The binder covered a helix, the loop following it and an adjoining strand on a glycosyltransferase family 2 protein from Bacillota, possibly a single domain of it. Complex structures were predicted, and every effect on binding was computed from them rather than measured.

Target sequence: MSENKEPLVTTVITTYKRKPEIVKRALDSIVGQTYDNIEIFVVNDCPTDKKLIEDLKNMIASSSGDRTVHYIVVEKNGGACRARNIALEKAKGKYFACLDDDDEWLPKKIELQVRALEEHPDAVIAYCNAVIRYADIGKETVRFNKKTK

Starting antibody Fv: VH: QVHLVQSGSELKKPGASVKVSCKASGYDTSGLDIKWVRQAPGQGLEWMGWIKFYDGKPAYAQGFTGRFVFSLDTSVDTAFLEISSLKTEDTGIYYCATRSYKVGDNRYGGTAHLDVWGRGTLVTVSS VL: QSVLTQPPSASGTPGQSVNISCSGSSSKFRNLRIYWYQQLPGTAPKLLIYRNNERPSGVPDRFSGSKSDTSASLAISGLRSEDEADYYCATLDRISQRDLFGGGTKLTVL

Numbering is sequential along each chain; H: and L: mark the heavy and light chains, and target residues have no prefix. Initially, CDR-H1 and CDR-H2 met the helix around Asn58 and Ser62, CDR-H3 paired with the backbone from Arg67 to Tyr71, and the light chain faced Asp36 and Asp66. Each design was compared with its parent, the best design up to that point.

With L:Arg94→Ile in CDR-L3, predicted affinity fell. The arginine had formed salt bridges with Asp36 and Asp66, whereas isoleucine only packed against Gly65. The pose shifted, and although L:Arg51 reached Asp36, the salt bridge between H:Asp28 and Lys57 broke. This acidic patch probably favored a positive charge at L:94.

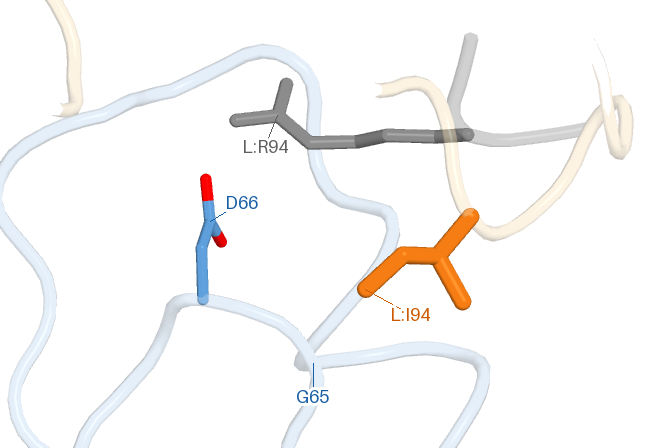
L:Arg94→Ile near Gly65 and Asp66, with the old binder overlaid on the new pose (old side chain gray, new orange, target blue). These views use one predicted model apiece and draw its polar contacts as dashes; only those that persist from model to model count as bonds in the text.

H:Arg99→Ala, in CDR-H3, left computed binding essentially unchanged. Arginine had hydrogen-bonded to Ser64 and the backbone of Ala61 and Gly65; alanine made no steady contact. New backbone hydrogen bonds, from H:Gly110 to Ser64 and H:Thr111 to Gly65, may have compensated.

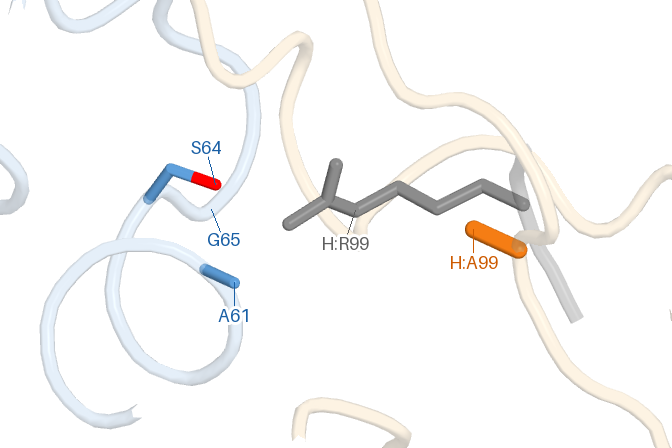
H:Arg99→Ala beside Ala61, Ser64 and Gly65.

The design carrying H:Gly31→Trp in CDR-H1 was predicted to bind more weakly. Where glycine had only grazed the helix, tryptophan packed against Pro20, Glu21, Lys24, Asn58 and Met59. Its bulk seemingly displaced its neighbors, however: H:Asp28 lost its salt bridge, and H:Ser30 and H:Lys52 lost hydrogen bonds to Asn58 and the Ser62 backbone.

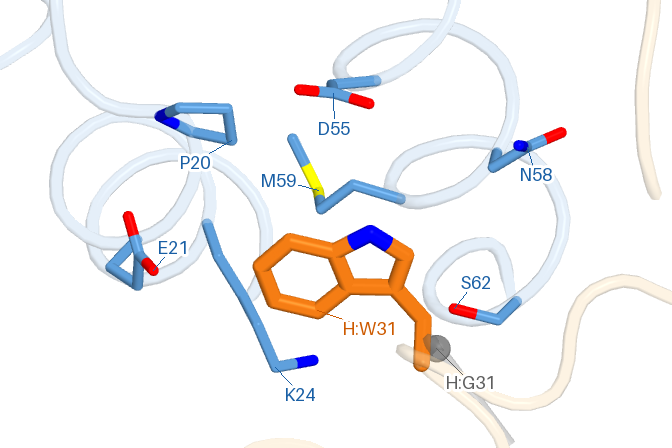
H:Gly31→Trp, overlaid, among Pro20, Glu21, Lys24, Asn58 and Met59.

H:Arg107→Val, in CDR-H3, came out ahead in the prediction and became the parent. Arginine had lain against Thr68 and His70, and valine kept only the His70 contact. Since nothing was added, the gain may have reflected the preference of β-branched residues for an extended backbone, useful where a loop pairs with a strand.

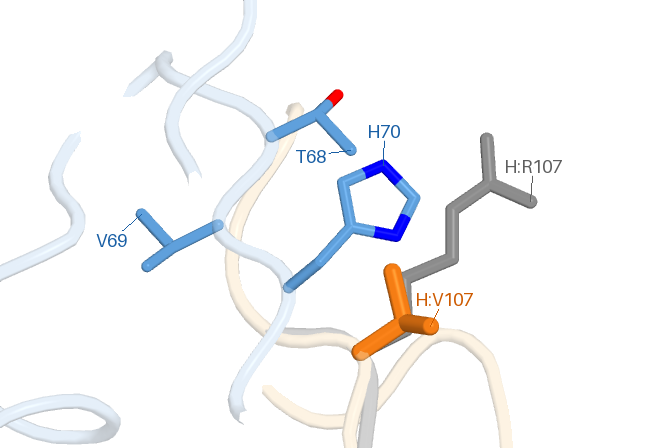
H:Arg107→Val facing Thr68, Val69 and His70.

Predicted affinity dropped sharply with H:Ser30→Thr + H:Lys52→Ser + H:Gly109→Pro + L:Arg33→Lys. Threonine still hydrogen-bonded to Asn58, and serine to Ser62. Proline, which has no amide hydrogen, lost the glycine's backbone bond to Ser64, while lysine kept the Asp36 salt bridge but not the bond to the Asp66 backbone. No single mutation could be blamed.

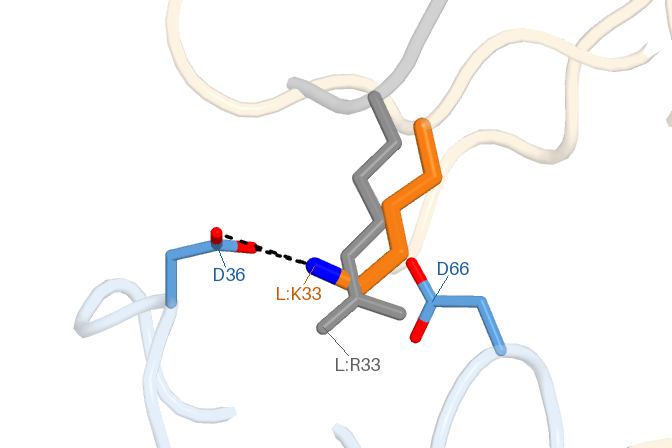
L:Arg33→Lys near Asp36 and Asp66.

H:Gly110→Phe was predicted to bind far worse. Glycine had paired with the Arg67 backbone; phenylalanine paired with Val69 instead and packed against Ile60, Ala61 and Val69. Meanwhile H:Arg99 lost contact with Ser64 and Gly65, and L:Arg30 its salt bridge to Glu111. The ring had found a hydrophobic site, but the surrounding loop, as it stood, perhaps accommodated the move poorly.

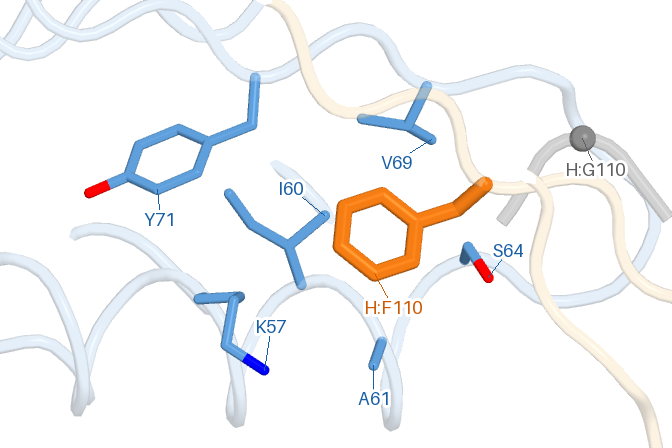
H:Gly110→Phe, overlaid, against Ile60, Ala61 and Val69.

For H:Gly110→Thr + H:Thr111→Val + L:Arg94→Tyr + L:Ile95→Leu, computed binding went down steeply. Threonine lost the backbone pairing with Arg67, while valine and leucine contributed little contact. Tyrosine packed against Val31, Gly32 and Gly65 but gave up the arginine's salt bridges, and the pose shifted. This echoed the earlier loss of charge at L:94, though the individual effects could not be separated.

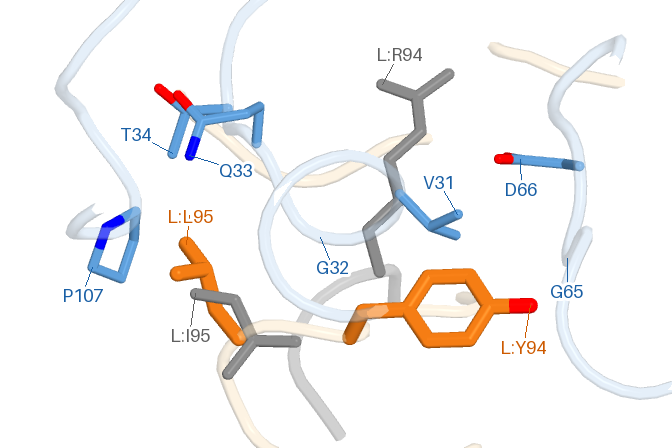
L:Arg94→Tyr + L:Ile95→Leu near Val31, Gly32, Gly65, Asp66 and Pro107.

H:Thr111→Tyr made little difference to predicted affinity. Threonine had merely brushed Gly65 and Asp66, and the larger ring found no steady partner. The salt bridge between L:Arg30 and Glu111 disappeared at no evident cost.

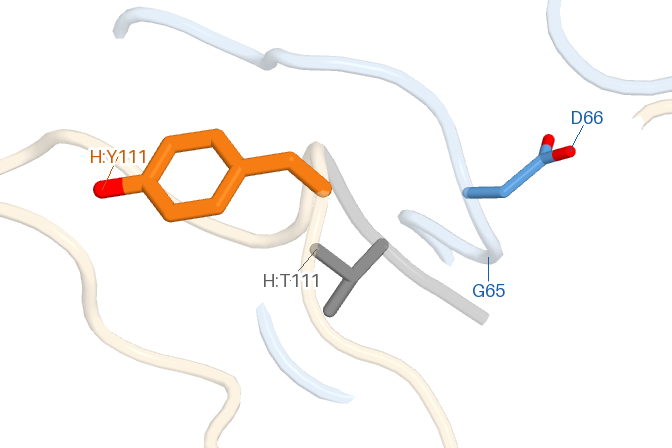
H:Thr111→Tyr near Gly65 and Asp66.

H:Val107→His came out behind in the prediction. Histidine retained the packing against His70 and added a hydrogen bond to it, while H:Arg99 lost its packing on Gly65. Valine had now outperformed both arginine and histidine, suggesting that a compact, branched side chain mattered more here than polar contact.

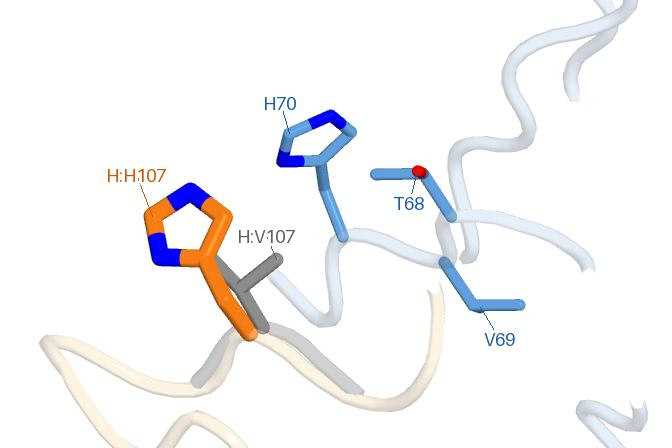
H:Val107→His beside Thr68, Val69 and His70.

Computed binding went down with H:Gly109→Arg. The glycine's backbone hydrogen bond to Ser64 gave way to a side-chain bond to Thr68, and H:Arg99 lost contacts with Ser64 and Gly65. A new backbone bond between H:Thr111 and Gly65 apparently did not make up the difference.

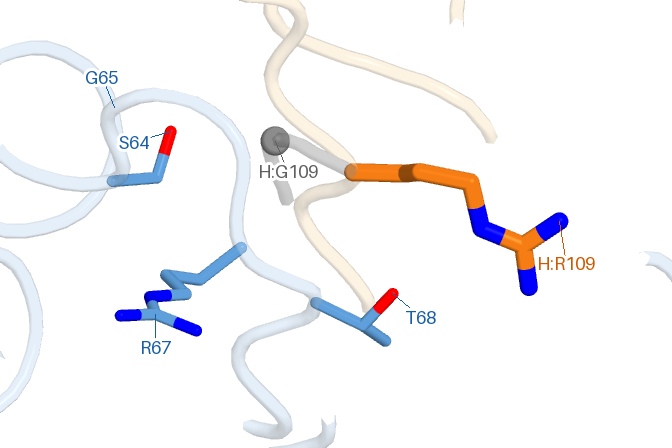
H:Gly109→Arg near Ser64, Gly65, Arg67 and Thr68.

At the same position, H:Gly109→Leu was predicted to bind more weakly. Leucine preserved the Ser64 bond, so losing that bond could not account for both results. H:Ala112 paired with Gly65, and H:Arg99 again ceased to pack there. In this pose, the loop may have needed glycine's small size or flexibility.

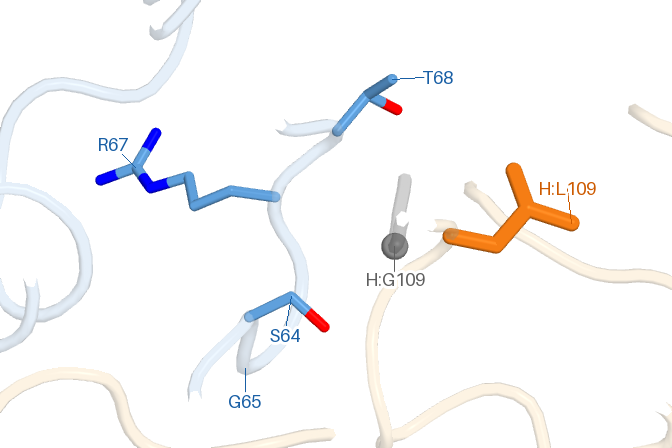
H:Gly109→Leu near Ser64, Gly65, Arg67 and Thr68.

H:Ser30→Gln + H:Asp33→Arg + H:Tyr101→Val + H:Ala112→Arg finished level with the parent in the prediction. Glutamine lost the hydrogen bond to Asn58, and H:Arg112 the packing on Asp66. H:Arg33 bonded to the Ser62 backbone as H:Lys52 released it, and valine packed on Ala61 as tyrosine had. Gains and losses may have cancelled.

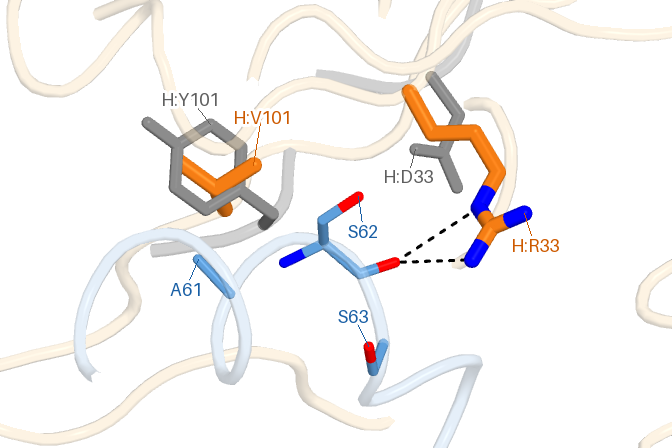
H:Asp33→Arg + H:Tyr101→Val beside Ala61, Ser62 and Ser63.

Predicted affinity held steady with H:Tyr101→Asn. Asparagine abandoned the tyrosine's packing on Ala61 and made no lasting contact, while H:Ser30 gained packing on Asn58. The aromatic ring thus seemed dispensable in this parent.

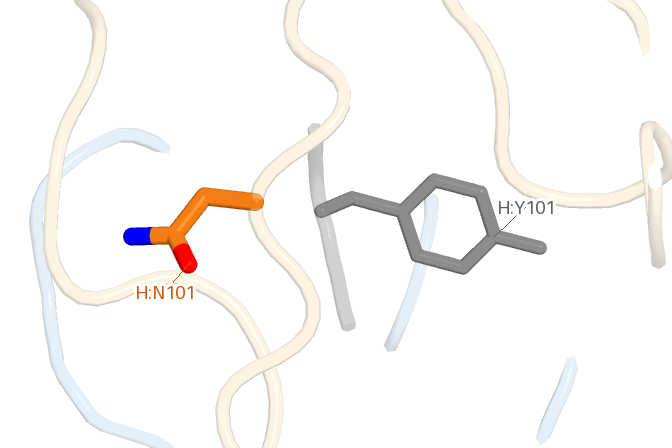
H:Tyr101→Asn, overlaid, with no target residue close enough to be drawn.

The design with H:Thr111→His was predicted to bind more tightly and replaced the parent. Like threonine, histidine made only glancing contact with Gly65 and Asp66, and the light chain lost contacts with Glu111 and Thr34. The contacts did not explain the improvement.

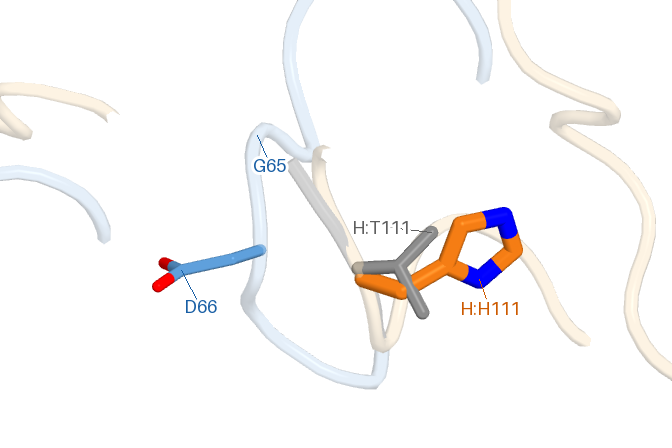
H:Thr111→His near Gly65 and Asp66.

With H:Gly109→Thr + H:Gly110→Phe + L:Arg33→Pro + L:Gln97→Arg, predicted affinity rose, and all these mutations were kept. Threonine exchanged the glycine's Ser64 bond for hydrogen bonding and packing with His70. Phenylalanine paired with the Val69 backbone in place of Arg67 and packed against Lys57, Ile60, Ala61 and Val69. Proline surrendered the Asp36 salt bridge but rested on Asp66, while L:Arg97, replacing a glutamine that had scarcely touched the target, formed a salt bridge with Asp28 and bonded to the Ser63 backbone.

The pose shifted, and CDR-H3 lay two residues further along the strand than at the start: H:Asn106 now paired with Val73 and H:Tyr108 with Tyr71. H:Gly110→Phe had been strongly unfavorable alone, so its accompanying mutations, or the inherited H:His111, presumably helped the loop adopt this register. None could be credited individually.

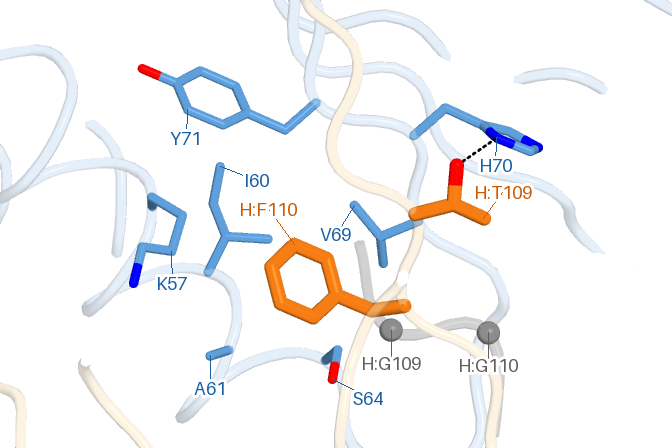
H:Gly109→Thr + H:Gly110→Phe, overlaid, with Lys57, Ile60, Ala61, Val69 and His70.

This design was the best overall, with a confidently modelled interface, and was predicted to bind far better than the starting Fv. It carried H:Arg107→Val + H:Gly109→Thr + H:Gly110→Phe + H:Thr111→His + L:Arg33→Pro + L:Gln97→Arg.

Final sequence: VH: QVHLVQSGSELKKPGASVKVSCKASGYDTSGLDIKWVRQAPGQGLEWMGWIKFYDGKPAYAQGFTGRFVFSLDTSVDTAFLEISSLKTEDTGIYYCATRSYKVGDNVYTFHAHLDVWGRGTLVTVSS VL: QSVLTQPPSASGTPGQSVNISCSGSSSKFRNLPIYWYQQLPGTAPKLLIYRNNERPSGVPDRFSGSKSDTSASLAISGLRSEDEADYYCATLDRISRRDLFGGGTKLTVL

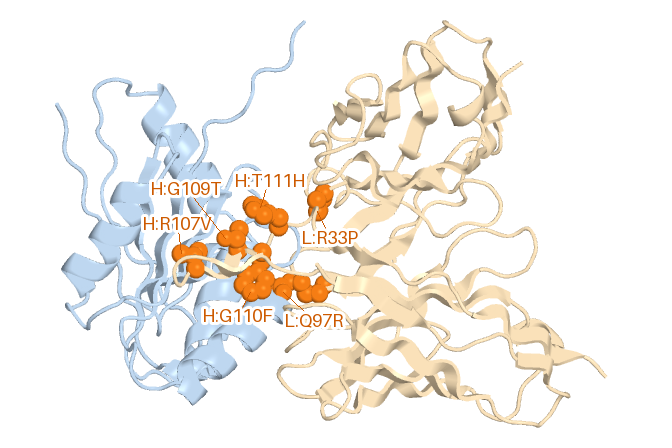
The final complex, with the target pale blue, the binder pale orange and the side chains differing from the start as orange spheres.

Taken together, the predictions favored a CDR-H3 that paired its backbone with Val69, Tyr71 and Val73. Along this stretch they favored a compact, branched residue at H:107, which finally packed on Ile72, and histidine at H:111, which finally hydrogen-bonded to Thr68. Aromatic rings at H:108 and H:110 packed between helix and strand, although phenylalanine at H:110 was favored only in the combination that included threonine at H:109. On the light chain, the predictions favored arginine at L:94 against Asp36 and Asp66 and, within that same combination, arginine at L:97 against Asp28. The side chains at H:99 and H:101 appeared replaceable in the earlier pose. Changes to avoid were removing the charge at L:94, placing tryptophan at H:31, and substituting either glycine at H:109 or H:110 with a bulky residue in isolation.